User: The target is an IS3 family transposase from Bacilli.

Target sequence: MRNVELYQTISSLHEEKNYSITQLCQLAGIARSSYYKWVKWQPSKKEMANRKLAKEIKKKYDSKKGAIGYRQIRMQINRKLKKQYSRNRYYRLMKAIGIKAVIKKSVPLI

Starting nanobody, numbered sequentially: QVQLQESGGGLVQAGGSLRLSCAASERTVSRYFMGWFRQAPGREREFLAQINPIGGNTYYAESVKDRTTISRDNAKNTVYLEMNNLNADDTGIYFCAAFPGGIGFLFESSKYWGQGTQVTVSS

In silico complex, binder last:
């Protein structure tokens, strides 16, 4: 979220000074719907499932010191979780874990 | 700078309740998603609860949702965790956290943590 600092400022000014969210969004040049999407954010079932899956992938990969292929990872974890998660979902999460292994260097992706 | 300080830990009997407080630096609670986590010895840090910066929107881990409440007081810049019906599995270090986006998030590096408060549940 590139606008998170704007959202945080709008949130605090509304709370402290009772300024209108609508007026603050207009002044900041952002859509009101974008602000509400941020402030009312809740995890989806998909996002929670992805977090659980990424954690399992990392655990399996580390336990084998990287000596396990992605086909085997998918097969073993889908069996463990009793799920049929797609090849593409595993690919995307494994790529993100590789990037997230250097998490302290990255700005948030959303 | 975000600074967070937990308090309210200690020894609690099984079946009892805890009420933890997280004192946050200025303007934190109205700007950040606030969360509570815990870590038992030898285990990974576990998400418990989150509250959004404004409004009453909360989210709880399924394992604790029936006995856990997160709340906040923006005037005091403080976030609270209440948990009832404690058992030995609830023993651990409880952490307050502040995140610029919801649930703490997914692979983000911009997280602020308190130092933690120990909760020990005895039989």
């Amino acid at each position: 979220m590139r606008n998170v600092e704007l959202y945080q400022t709008i949130s605090s000014l509304h709370e402290e000074k009772n300024y209108s969210i609508t007026q603050l969004c207009q002044l900041a040049g952002i859509a009101r719907s974008s602000y509400y999407k941020w402030v009312k954010w809740q995890p989806s079932k998909k996002e929670m499932a992805n977090r659980k899956l990424a954690k399992e992938i990392k655990k399996k990969y580390d336990s084998k010191k990287g000596a396990i292929g992605y086909r085997q990872i998918r097969m073993q974890i889908n069996r463990k979780l009793k799920k049929q998660y797609s090849r593409n979902r595993y690919y995307r999460l494994m790529k993100a874990i590789g990037i997230k292994a250097v998490i302290k260097k990255s700005v948030p992706l959303i | 700078q975000v600074q967070l300080q937990e308090s309210g830990g200690g020894l609690v009997q099984a079946g009892g309740s805890l009420r933890l407080s997280c004192a946050a630096s200025e303007r934190t609670v109205s700007r950040y998603f606030m969360g509570w986590f815990r870590q038992a010895p030898g285990r990974e840090r576990e998400f418990l609860a989150q509250i959004n910066p404004i409004g009453g929107n909360t989210y709880y881990a399924e394992s604790v949702k029936d006995r856990t409440t997160i709340s906040r007081d923006n005037a005091k810049n403080t976030v609270y965790l209440e948990m009832n019906n404690l058992n030995a599995d609830d023993t651990g270090i409880y952490f307050c956290a502040a995140f610029p986006g919801g649930i703490g998030f997914l692979f983000e590096s911009s997280k602020y943590w308190g130092q933690g408060t120990q909760v020990t549940v005895s039989s």

Model: All structures and binding outcomes here are computational estimates, and none has been measured.

User: What does R31E+Q50D do in the first trial?

Model: In CDR1, R31 packs against and hydrogen-bonds with target Q8 and S12, while Q50 in CDR2 grazes target W41. The variant badly underperforms in silico and has no reliable pose. Losing the arginine's contacts may be responsible, but the two mutations cannot be separated.

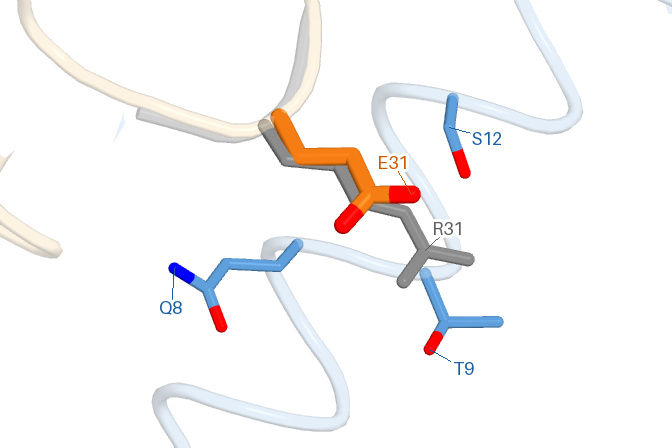
R31E is overlaid on the earlier pose near target Q8, T9 and S12, with the old side chain gray, the new one orange and target residues blue. The close-ups each come from a single predicted structure, whose polar contacts are dashed; some don't hold up in repeat predictions, and the text doesn't count them.

User: What about G102P in CDR3?

Model: The glycine only brushes target W41. Proline is predicted to impair binding severely, and the complex cannot be modelled with confidence. It may restrict the loop unfavorably in this particular sequence, though no contacts establish that.

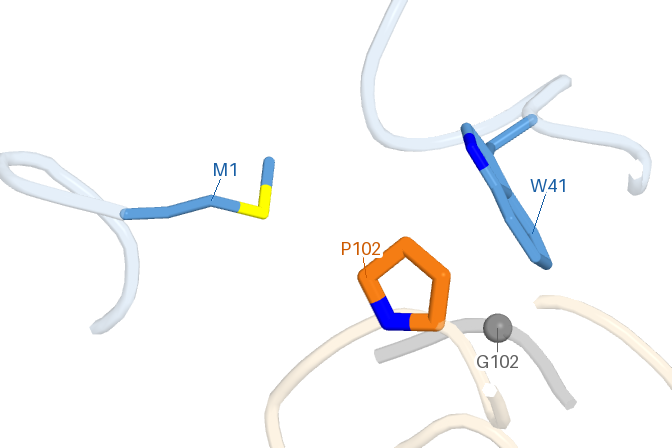
G102P is shown with target M1 and W41.

User: And S30Q+L106A?

Model: S30 in CDR1 lies against target S12 and E15, its backbone bonding to S11. L106 in CDR3 rests on target R51. This variant is expected to be a weaker binder. Its placement is uncertain, so neither mutation can be singled out.

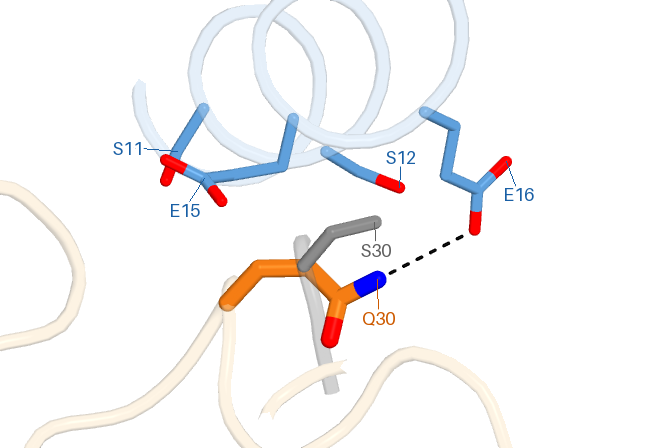
S30Q is shown with target S11, S12, E15 and E16.

User: How does N57E+P100W fare?

Model: N57 in CDR2 lightly touches target K40 and Q42, and the backbone of P100 in CDR3 hydrogen-bonds to target W38. The pair is far inferior by the score, with no dependable pose. A bulky tryptophan might disturb that backbone bond, but the glutamate could also contribute.

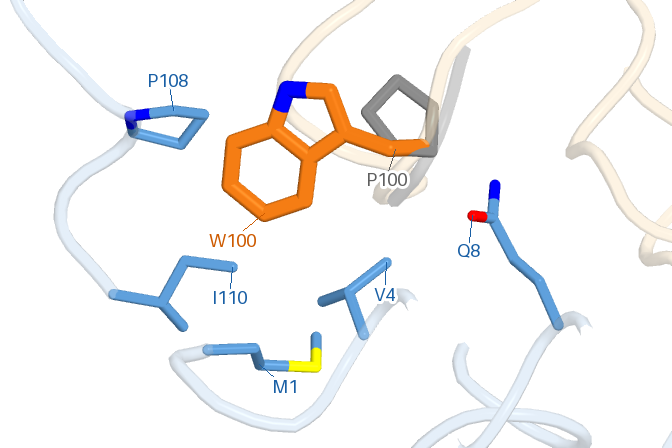
P100W is overlaid on the earlier pose near target M1, V4 and Q8.

User: What happens with N57D+I103R?

Model: N57 sits at the edge of target K40 and Q42, and I103 in CDR3 packs against target W41. The modelled interface improves, making this the parent sequence. D57 forms a salt bridge with target K40, while R103 just reaches target A96. Binder Y32, F37 and E44 gain packing on target Q8, R51 and K55, respectively, although binder S30 loses its backbone bond. Charge pairing and the wider footprint may both help, but neither mutation is tested alone.

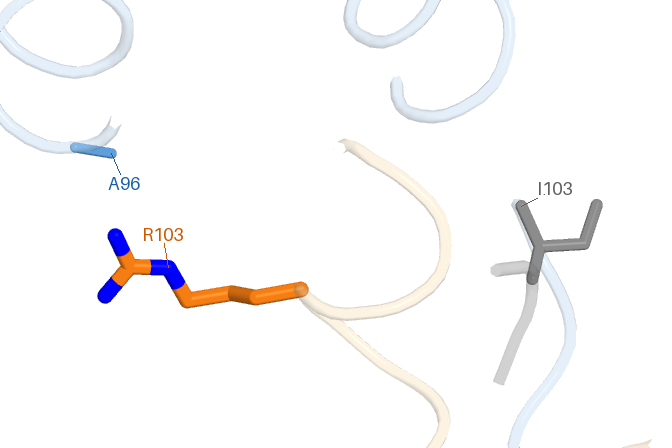
I103R is shown near target A96, with the old binder overlaid on the new pose.

User: What does G102R do on this parent?

Model: G102 still has little contact with target W41. Arginine outperforms it in silico and is carried forward. R102 lies against target W41 and E47 and forms a salt bridge with the latter. Its long chain plausibly adds useful packing where glycine offers little, though how much the charge matters is unclear.

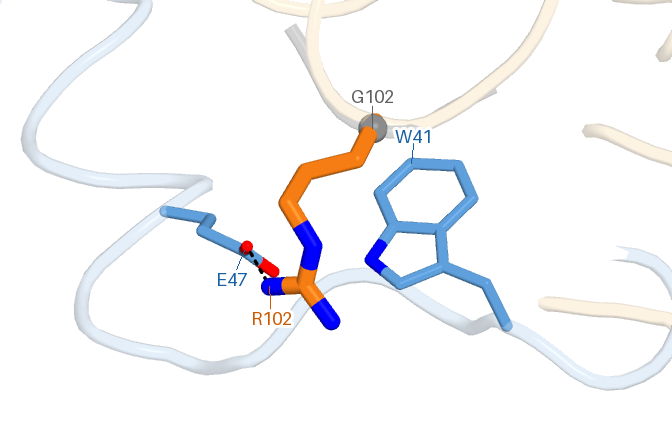
G102R is shown with target W41 and E47.

User: And S110Y, also in CDR3?

Model: S110 has no persistent contact with the target. The modelled interface deteriorates sharply. Tyrosine makes no lasting contact either, yet binder Y32, R45 and F47 lose interactions with target Q8, K55 and M48, respectively. The effect seems indirect, and local contacts do not explain it.

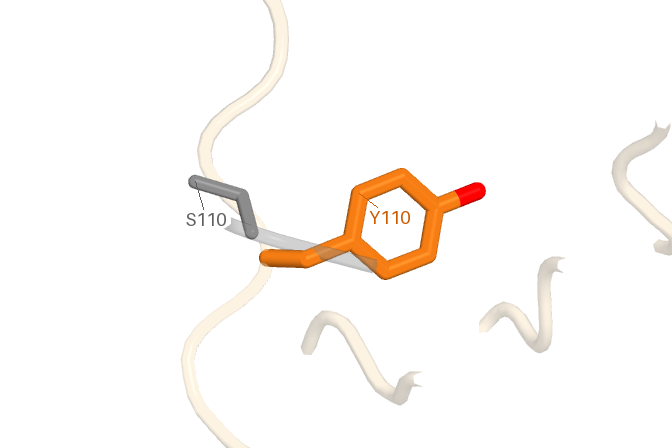
S110Y is shown with no target residue close enough to draw.

User: What comes of R102M+F105G?

Model: R102 contacts target W41 and E47, while F105 in CDR3 nestles among target W41, P43, M48 and R51. A much weaker binder is expected, and no trustworthy pose emerges. Removing the ring probably empties an important packing site, although the simultaneous change at 102 clouds the attribution.

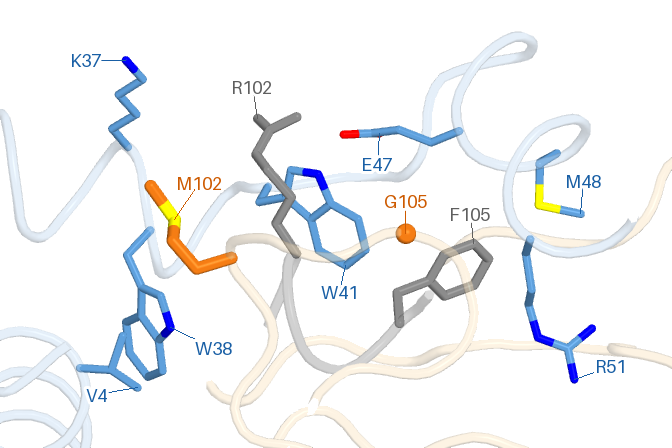
R102M+F105G is overlaid on the earlier pose near target W41, E47, M48 and R51.

User: What about F105Q alone?

Model: This replaces the same ring against target W41, P43, M48 and R51. It is predicted to impair binding greatly. Glutamine holds no stable target contact, and binder F37 and E44 lose their interactions with target R51 and K59, respectively. A flexible, polar side chain apparently cannot replace a broad hydrophobic face on this largely nonpolar patch.

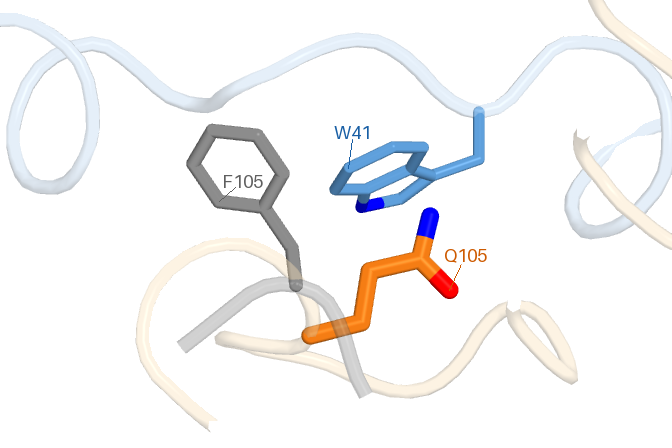
F105Q is shown near target W41, with the old binder overlaid on the new pose.

User: How does Y32I compare with the parent?

Model: Y32 in CDR1 leans on target Q8. Isoleucine is inferior by the score. It scarcely reaches Q8, and neighboring contacts rearrange: binder S30 gains a hydrogen bond to target E15, but binder R31 loses its backbone bond to Q8. The longer, flatter tyrosine may hold CDR1 more favorably against this helix.

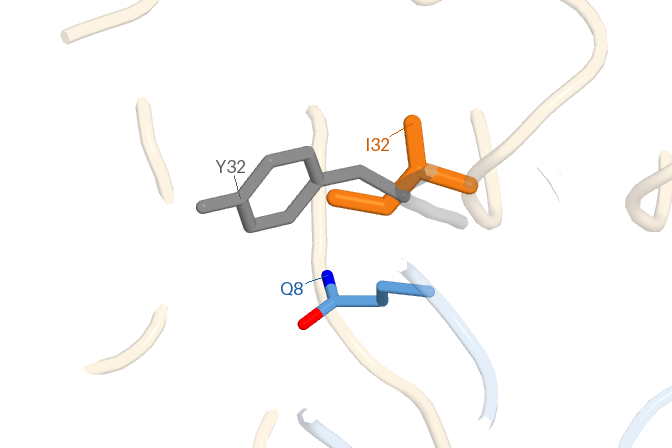
Y32I is shown with target Q8.

User: And D57T+Y59G in CDR2?

Model: D57 pairs with target K40, and Y59 covers target P43 and M48. Predicted binding is essentially unchanged, and the parent sequence stays. T57 packs against target K40 and Q42, while G59 only skims Q42. Binder F47 and Q50 pick up packing on target P43 and W41, respectively, perhaps offsetting the lost ring, salt bridge and nearby hydrogen bonds.

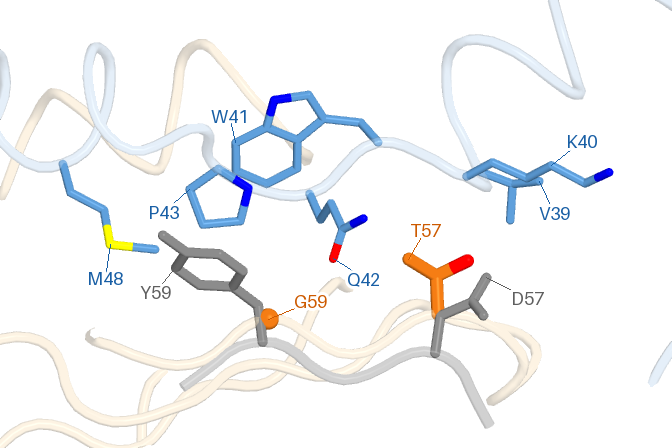
D57T+Y59G is shown with target K40, Q42, P43 and M48.

User: What does R27K+P53L do?

Model: R27 in CDR1 forms a salt bridge with target E16, and P53 in CDR2 sits against target W38 and V39. The variant underperforms in silico. Lysine preserves the bridge, but leucine packs only on W38, and binder D57 and Y59 lose their hold on target K40 and M48, respectively. That suggests a disturbed CDR2, without clearing R27K.

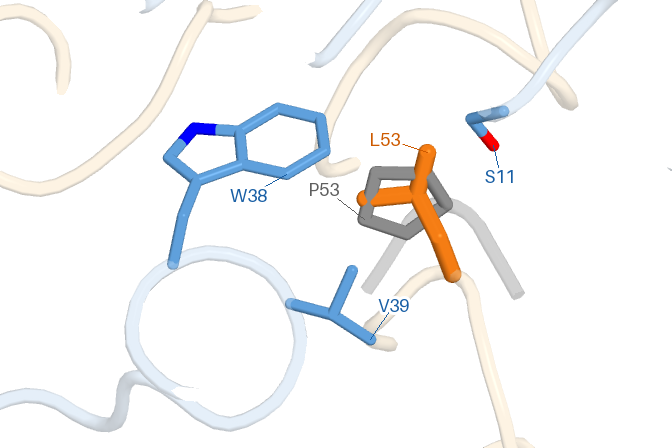
P53L is shown with target S11, W38 and V39.

User: What about L106I+E108D in CDR3?

Model: L106 touches target N50, R51, A54 and L93. E108 forms a salt bridge with target R51 and packs against K55. Together the mutations are predicted to improve binding, and they enter the parent sequence. I106 keeps only the N50 contact, but binder F107 gains target L93, and D108 bridges to both R51 and K55. The shorter acid may fit better between these two positive charges, though its contribution is not isolated.

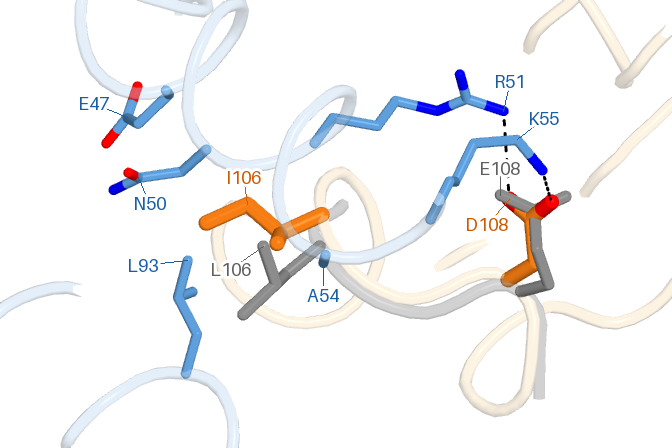
L106I+E108D is shown with target N50, R51, A54, K55 and L93.

User: How does R102L+F105M fare?

Model: In the parent, R102 engages target W41 and E47, and F105 spans target W41, P43, M48 and R51. The modelled interface deteriorates markedly. Leucine retains the packing without the salt bridge. Methionine keeps W41 and P43 and bonds to R51 through its backbone, but no longer packs on M48 or R51. Given F105Q, the missing ring is a likely cause, though both mutations may matter.

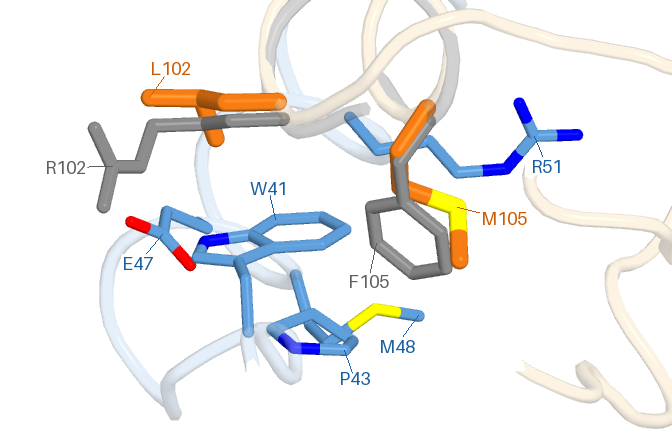
R102L+F105M is shown with target W41, P43, E47, M48 and R51.

User: And R31H+R102F?

Model: R31 packs and hydrogen-bonds at target Q8 and S12, while R102 links target W41 and E47. This combination is expected to be a far weaker binder. Histidine keeps the hydrogen bonds but loses packing on S12, and phenylalanine contacts only W41. The pose shifts, costing binder Y32 and T58 their contacts with target Q8 and Q42, respectively. Either new ring could be a poor fit.

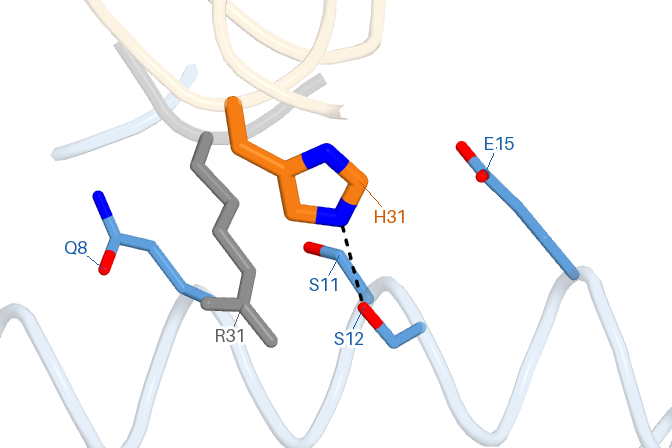
R31H is shown with target Q8, S11, S12 and E15.

User: What does R102P do?

Model: It removes the arginine that packs on target W41 and pairs with E47. The variant is about level by the score, so the parent is retained. Proline keeps the W41 packing alone, which suggests the salt bridge is dispensable here. Its contrast with G102P in the starting nanobody implies that the surrounding sequence matters.

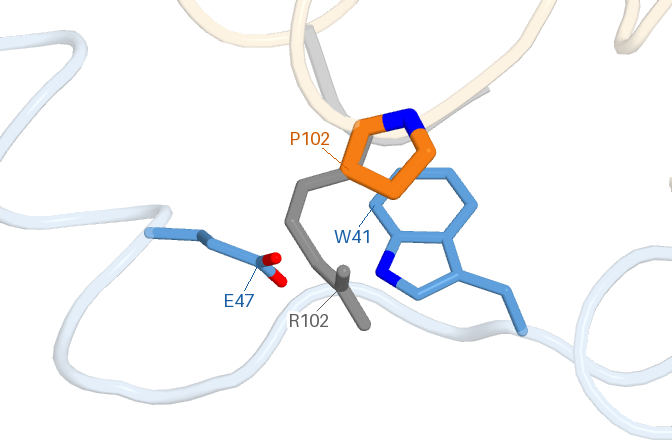
R102P is shown with target W41 and E47.

User: Which design is best overall, and what does this target want?

Model: The best carries N57D+G102R+I103R+L106I+E108D. It has a confidently modelled interface and is expected to be a much stronger binder than the start.

Final sequence: QVQLQESGGGLVQAGGSLRLSCAASERTVSRYFMGWFRQAPGREREFLAQINPIGGDTYYAESVKDRTTISRDNAKNTVYLEMNNLNADDTGIYFCAAFPGRRGFIFDSSKYWGQGTQVTVSS

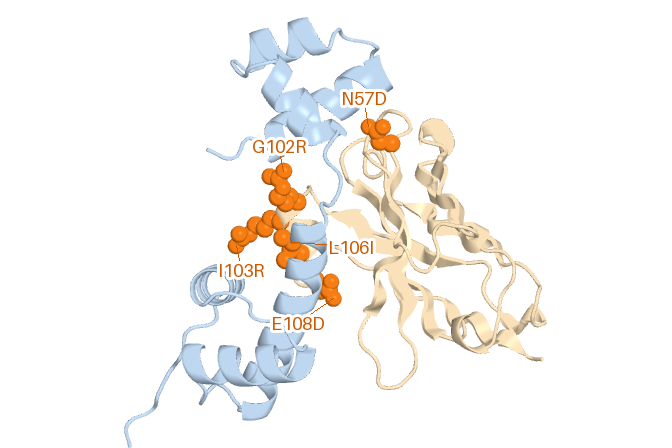
The final complex has the target in pale blue, the binder in pale orange and side chains that differ from the start as orange spheres.

The predictions favor hydrophobic packing around target W38, V39 and W41, supplied by binder F33, P53 and F99. The clearest preference is for the aromatic F105 against target W41, P43, M48 and R51. Binder F107 extends this packing to target A54, L93, A96 and I97. In CDR1, they favor keeping R31 and Y32 at target Q8, with a positive side chain at binder 27 facing target E16.

They also favor an acid at binder 108 between target R51 and K55. Binder 57 accommodates aspartate near target K40, or threonine alongside Y59G. At binder 102, arginine and proline both pack on target W41 and fare similarly in the final background.

The changes to avoid, by these predictions, are removing the ring at binder 105 or 32 and placing tyrosine at binder 110. Mutations at binder 30, 31, 53 and 100 also warrant caution, although they appear only in pairs.